Shaping a nanobody to a helical face of ribosomal protein uL29

The nanobody studied here covers a helical stretch of uL29, a protein of the bacterial large ribosomal subunit. This surface runs from a pair of aspartates, past an exposed phenylalanine and an arginine, to a nonpolar patch of isoleucine and methionine.

The target sequence is: MTKVSEFRDLSDDNLRQRELELDDEVFRLRIQKSMGQLDSPRKLRETRRDLARVKTVLREHEGDPGAAAGEAGDAADE

The starting binder is: QVQLQESGGGLVQAGSSLRLACAATGSIFKILAWGWYRQAPGKQRGMVAIIFSDGVALYADSVKGRFTISRDNAKNTVYLQMNSLKPEDTATYYCHARIKQLSGGRLVNADYWGQGTQVTVSS

This is the structural model for those sequences.
């Protein structure tokens, strides 16, 4: 699991690349889960959380700093 | 931007085979995954098979050993070979693709669905 502060050190281009990588990983893990083939539910939760944090930092860079704290938390369970 | 077109559905007797195809056209940088889903009346849409960009395929337990998903990257087409069909396989079959595409000068991942093709298996 990657701390949100580590994402804040990245450029917008690196953040968007990371977003696409995490999105692809979440998709693959979700499919594995839905078919009863996911070995590590923790990995899905952590990956979802990291994706949410990247999206939050990208929104902060677009001038919406209030959203960062609310979305980085516990997206992993839903 | 991207359209999916299914073909190959129909009415067949139990024990028969069908091959579904789905072609993607439009603004495609890379297809990340293809999927086939199905929905019978009164039921929720369920996954049937999915194939990822690295060639790994996953199948629902109800179709393992009978259905095979495959793709032709040169044609941006996915197939579902359905053998030993049962009445329980009767459903509308939907093609799904997760596609990396250029939107507004930026690469994004997007999901696209076909309109569905009916498969009816009579006893």

Residues are numbered sequentially along each chain, not by an antibody scheme. All structures and binding outcomes are computed estimates, and none has been measured.

At the outset, binder residues A33, I50, F52, H96 and R98 surround the target's F27, while M47 and L58 cover its M35. The binder's D54 pairs with target R28, and its R98 and N109 engage target D23. Each mutant is built on the running best and compared with it.

The first change is D111N, in CDR3, where the aspartate only grazes the target's F27. The predicted outcome is an improvement in binding, and the change is kept. The asparagine makes the same faint contact, so contacts do not explain the gain. Removing a negative charge may help a loop that faces the acidic target residues D23 and D24.

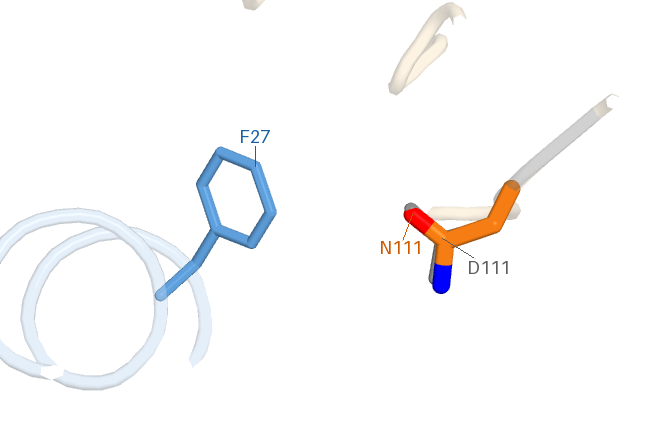
D111N beside target F27, with the old binder laid onto the new pose, the old side chain gray, the new one orange and target residues blue. Here and below, any dashes link polar atoms that lie close in one sampled model; the text goes by what most predictions agree on, which may be fewer bonds.

The binder's N109, also in CDR3, hydrogen-bonds to target D23. Provided N109K is present, the binder's hold is expected to loosen. The lysine forms salt bridges with D23 and with D77 in the target's tail, but binder H96 leaves target F27 and binder R106 leaves target R16. The longer side chain may unsettle the loop.

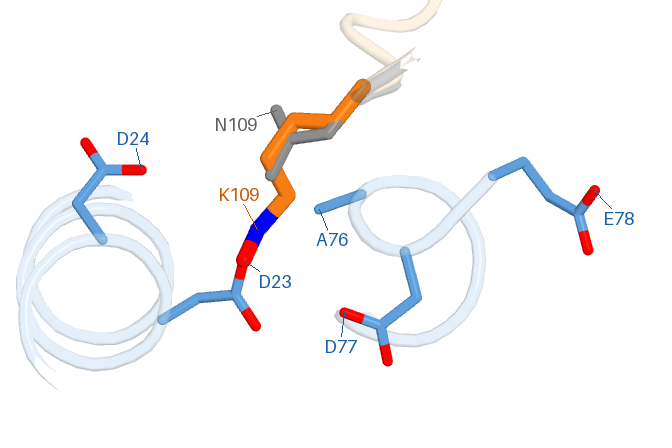
N109K with target D23, D24 and D77, the old binder laid onto the new pose.

F29L/K30S alters two CDR1 residues that make no lasting contact with the target. Within the binder, these changes leave predicted affinity about the same, and they are not kept. Neither new residue engages the target, which probably explains the indifference, although binder L107 now rests against target L20.

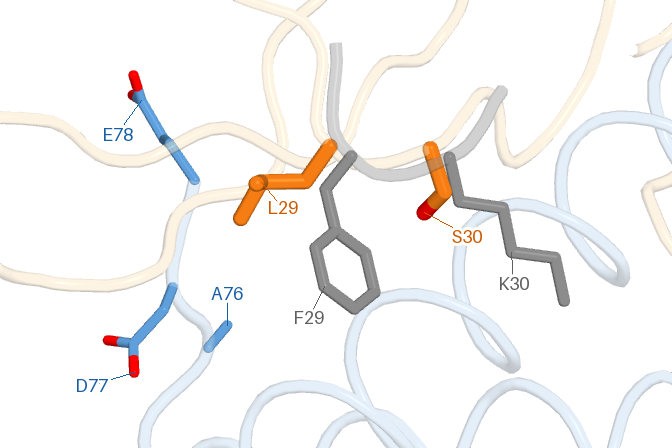
F29L/K30S with target A76, D77 and E78.

N109S shortens the binder side chain that hydrogen-bonds to target D23. The variant is predicted to bind less tightly than the running best. Serine only brushes D23, apparently too short to keep the bond, and a new salt bridge from binder K100 to target D24 does not compensate.

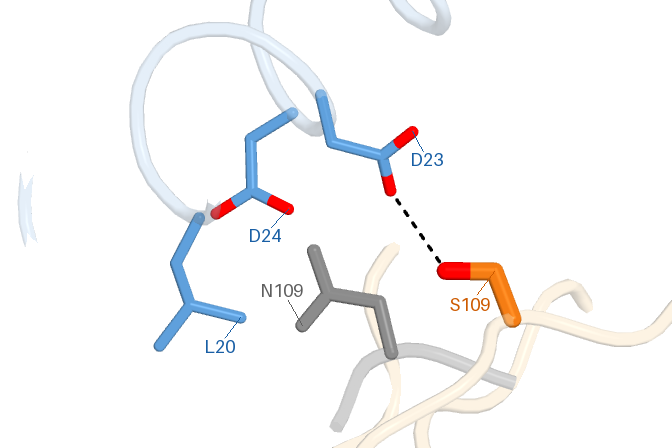
N109S with target L20, D23 and D24.

Two changes are made to CDR3: R98L/L107R. R98 pairs with target D23 and lies against F27, while L107 skims target L20. The computed outcome is a steep decline. The mutant cannot be placed reliably on the target, so its contacts are unknown. Losing the arginine's charge is a plausible cause, but the two changes cannot be separated.

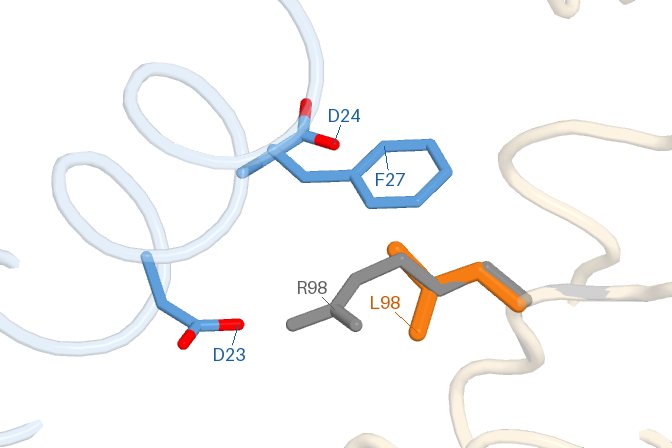
R98L with target D23, D24 and F27, the variant laid onto the earlier design's pose.

In the binder's CDR1, L32 lightly touches target D24, while V99's predecessor in CDR3, I99, has no stable contact. With L32F/I99V present, the hold is predicted to tighten, and this mutant becomes the running best. F32 lies against target D24 and F27, whereas V99 stays clear. Binder R98 and K100 gain salt bridges to D24, and R98 also hydrogen-bonds to the backbone of D23. The larger ring may seat the neighbouring CDR3 more snugly.

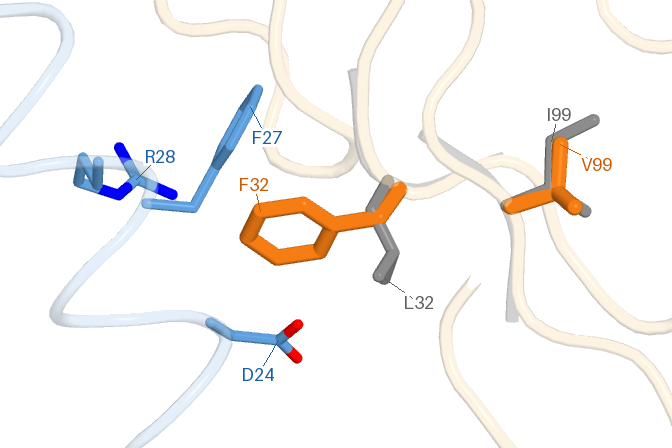
L32F/I99V with target D24, F27 and R28.

F32L/R98I removes that ring along with the arginine that engages target D23, D24 and F27. Together, the changes decrease the binder's predicted affinity. Both new residues touch F27, but isoleucine cannot pair with the aspartates. The binder shifts, and its M47 and I50 lose target I31. Nonpolar contact with F27 seems a poor substitute for what is lost.

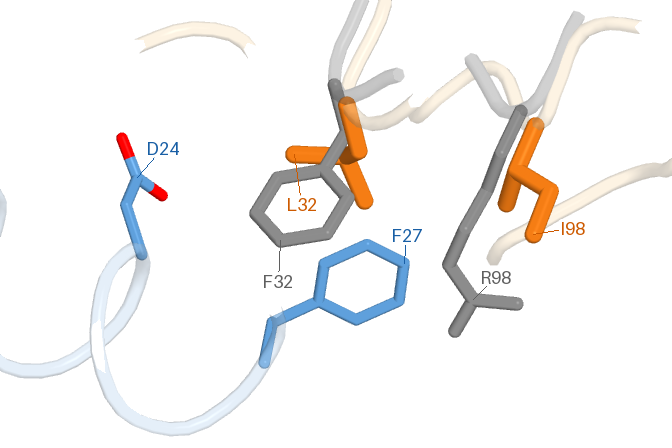
F32L/R98I with target D24 and F27, the old binder laid onto the new pose.

F32W/N109A enlarges the ring against target D24 and F27 and removes the amide that now hydrogen-bonds to both D23 and D24. The modelled complex is weaker than that of the running best. W32 keeps the ring's contacts, while A109 merely grazes target L20 and D24. The missing hydrogen bonds are a likely cause, though the tryptophan may contribute.

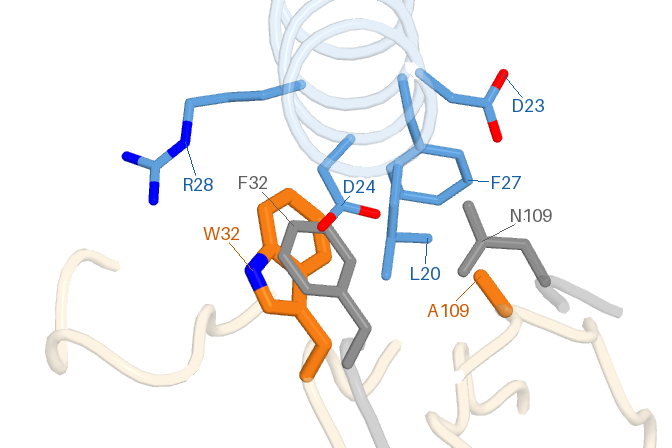
F32W/N109A with target L20, D23, D24, F27 and R28.

A single change, R98H, is made at the arginine that bridges target D23 and D24 and flanks F27. The predicted outcome is a decline. Histidine still touches F27 and hydrogen-bonds to D24, but forms no salt bridge. Since it is shorter and mostly uncharged, this suggests that the acidic pair prefers a long, positive side chain.

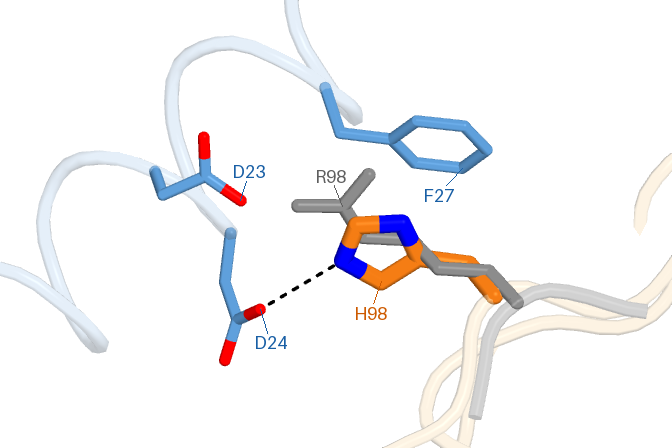
R98H with target D23, D24 and F27.

F32L/K100R replaces the ring against target D24 and F27 and the lysine paired with D24. With both changes present, the binder's hold is expected to stay about the same, so the running best stands. L32 loses F27, and binder R98 loses its bridge to D24. R100 keeps its own bridge and also reaches target L20, so a gain may be offsetting a loss.

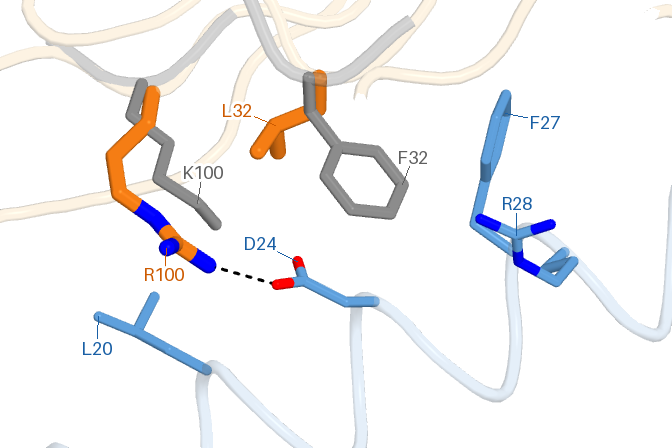
F32L/K100R with target L20, D24, F27 and R28.

F32L alone removes the same ring from target D24 and F27. This change lowers the binder's predicted affinity. Leucine hardly reaches D24, and binder R98 and K100 both lose their bridges to it. This isolates the value of F32, supporting the idea that it helps position CDR3, and implies that K100R compensated in the previous mutant.

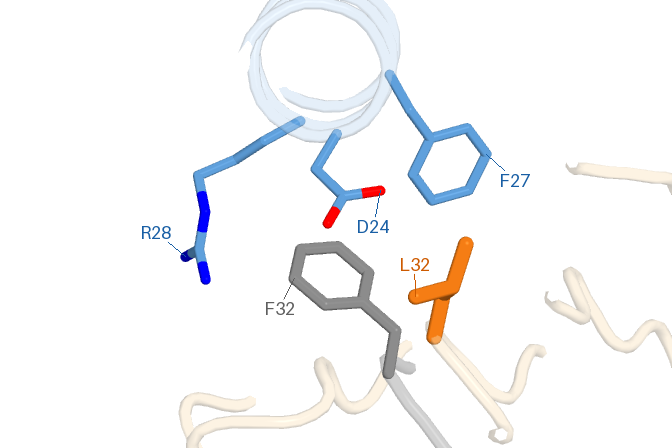
F32L with target D24, F27 and R28.

The binder's F52, in CDR2, lies across target F27, R28 and I31, and its H96, in CDR3, touches F27. The F52E/H96F variant is predicted to bind far less tightly than the running best. F96 still meets F27, but E52 engages only target R28, forming a salt bridge as binder D54 loses its own. Trading a broad nonpolar contact for a charge is probably costly, though H96F may share the blame.

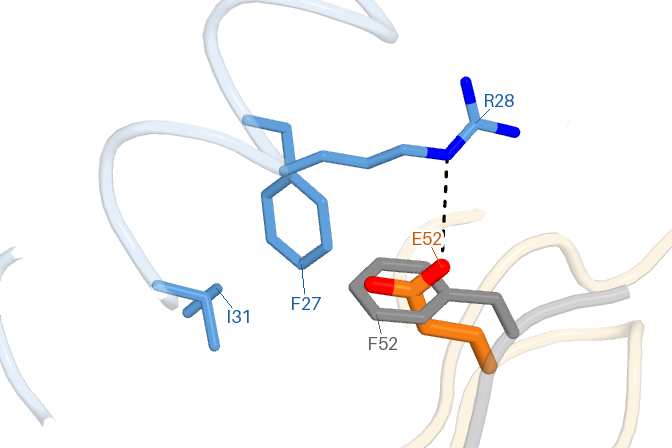
F52E with target F27, R28 and I31.

The next changes are L58T/R106W. In CDR2, L58 covers target M35, and in CDR3, R106 lies against target R16 despite their like charges. The computed outcome is weaker binding. W106 keeps the contact without the repulsion, but T58 leaves M35 and only skims target I31 and Q37. Lost nonpolar cover may outweigh the relief, although neither change is tested alone.

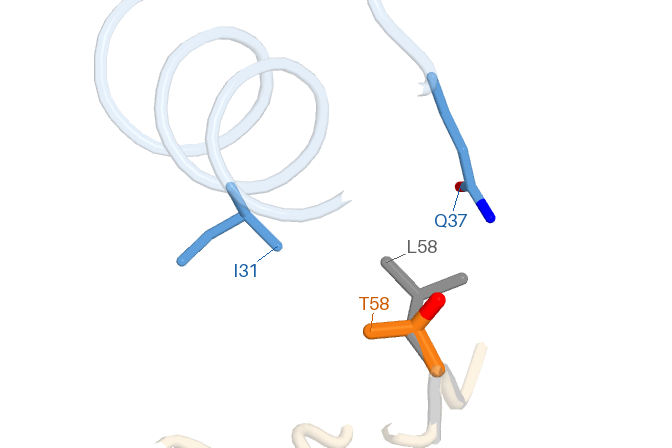
L58T with target I31 and Q37, the old binder laid onto the new pose.

N109K is tried again, now that the asparagine hydrogen-bonds to both target D23 and D24. Provided it is present, the hold is predicted to loosen. Lysine forms a salt bridge with D23 but gives up D24. Across the substitutions here, the amide's size and bonding geometry appear to matter more than charge.

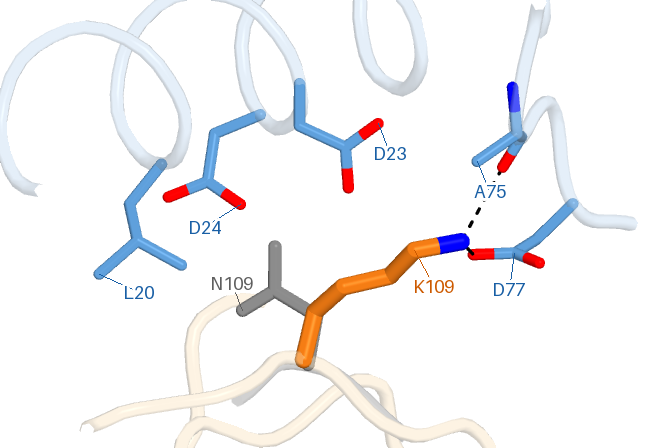
N109K with target L20, D23, D24 and D77.

F52T puts a small polar residue in place of the ring spanning target F27, R28 and I31. This change sharply decreases the binder's predicted affinity. Threonine makes no lasting contact, and binder I50 also loses F27. With no second change involved, the result points to F52 as a central part of the nonpolar interface.

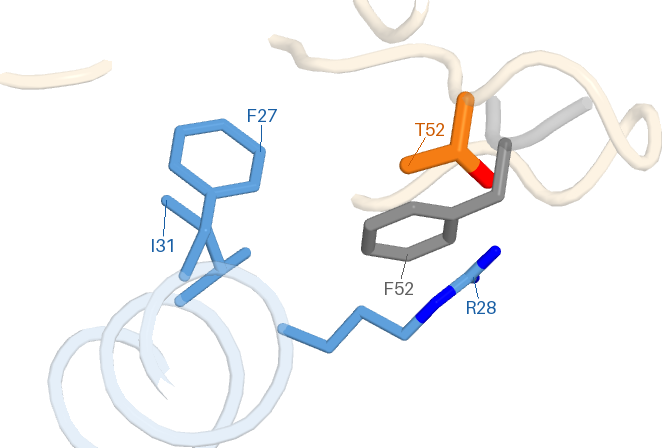
F52T with target F27, R28 and I31.

Nearby in CDR2, the binder's I50 touches target F27 and I31. The I50Y variant is predicted to bind more tightly than the running best, and takes its place. Tyrosine keeps both contacts, while binder M47 gains target S34 and binder L58 gains target Q32. The broader ring probably fills this space better, even though binder R98 loses its bonds to D24 and the D23 backbone.

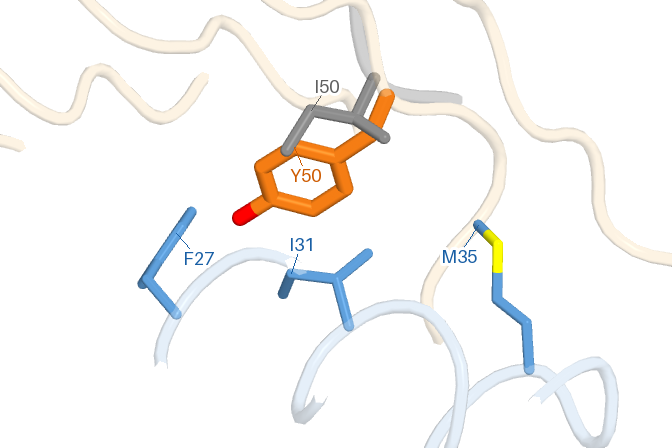
I50Y with target F27, I31 and M35.

The change S53D is made at a CDR2 serine with no regular target contact. Predicted binding is essentially unchanged, and the change is not kept. D53 forms a salt bridge with target R28, but binder D54 already pairs with that arginine, so another partner may add little.

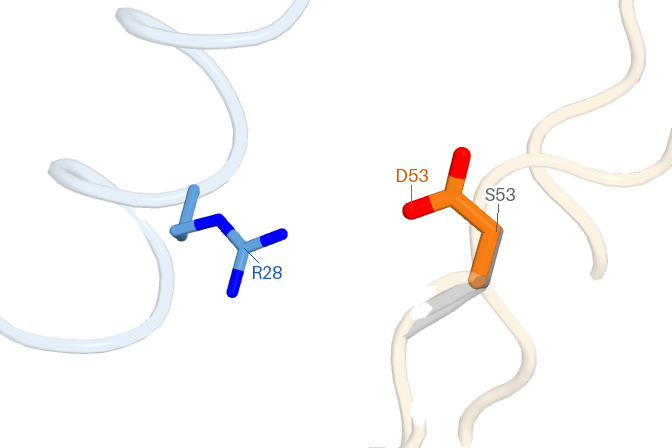
S53D with target R28.

F32M/L107Q replaces the ring against target D24 and F27 and the leucine that grazes L20. With these changes, the hold is expected to loosen. Q107 touches L20 just as lightly, while M32 loses F27 and only brushes D24. Binder R98 regains its bridge to D24, so the lost ring contact is the likelier cause, consistent with F32L.

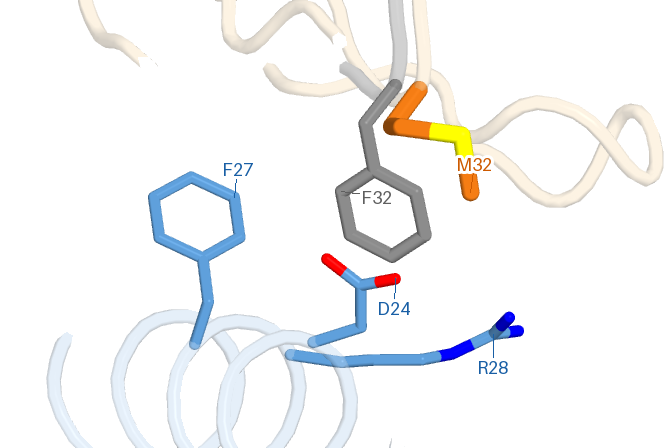
F32M with target D24, F27 and R28.

The best design overall carries L32F/I50Y/I99V/D111N. It is predicted to bind far better than the starting nanobody, with moderate confidence in its modelled interface.

Its sequence is: QVQLQESGGGLVQAGSSLRLACAATGSIFKIFAWGWYRQAPGKQRGMVAYIFSDGVALYADSVKGRFTISRDNAKNTVYLQMNSLKPEDTATYYCHARVKQLSGGRLVNANYWGQGTQVTVSS

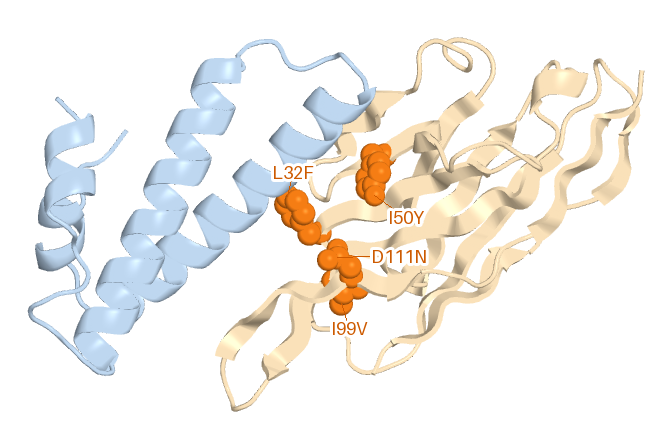
The final complex, with the target pale blue, the binder pale orange and the side chains that differ from the start as orange spheres.

The predictions favor a binder that surrounds the target's F27 and I31 with aromatic rings: phenylalanine at binder positions 32 and 52, and tyrosine at 50. At the target's D23 and D24, they favor arginine at binder position 98, lysine or perhaps arginine at 100, and asparagine at 109, with a neutral asparagine rather than aspartate at 111. Binder M47 and L58 provide nonpolar cover toward target Q32 and M35, and D54 appears to be partner enough for target R28.

The changes to avoid, on these predictions, are small or charged residues at binder position 52, leucine and probably methionine at 32, loss of the positive charge at 98, and shorter or longer side chains at 109. An added salt bridge is not in itself a predicted gain, especially when it displaces a ring or a well-placed hydrogen bond.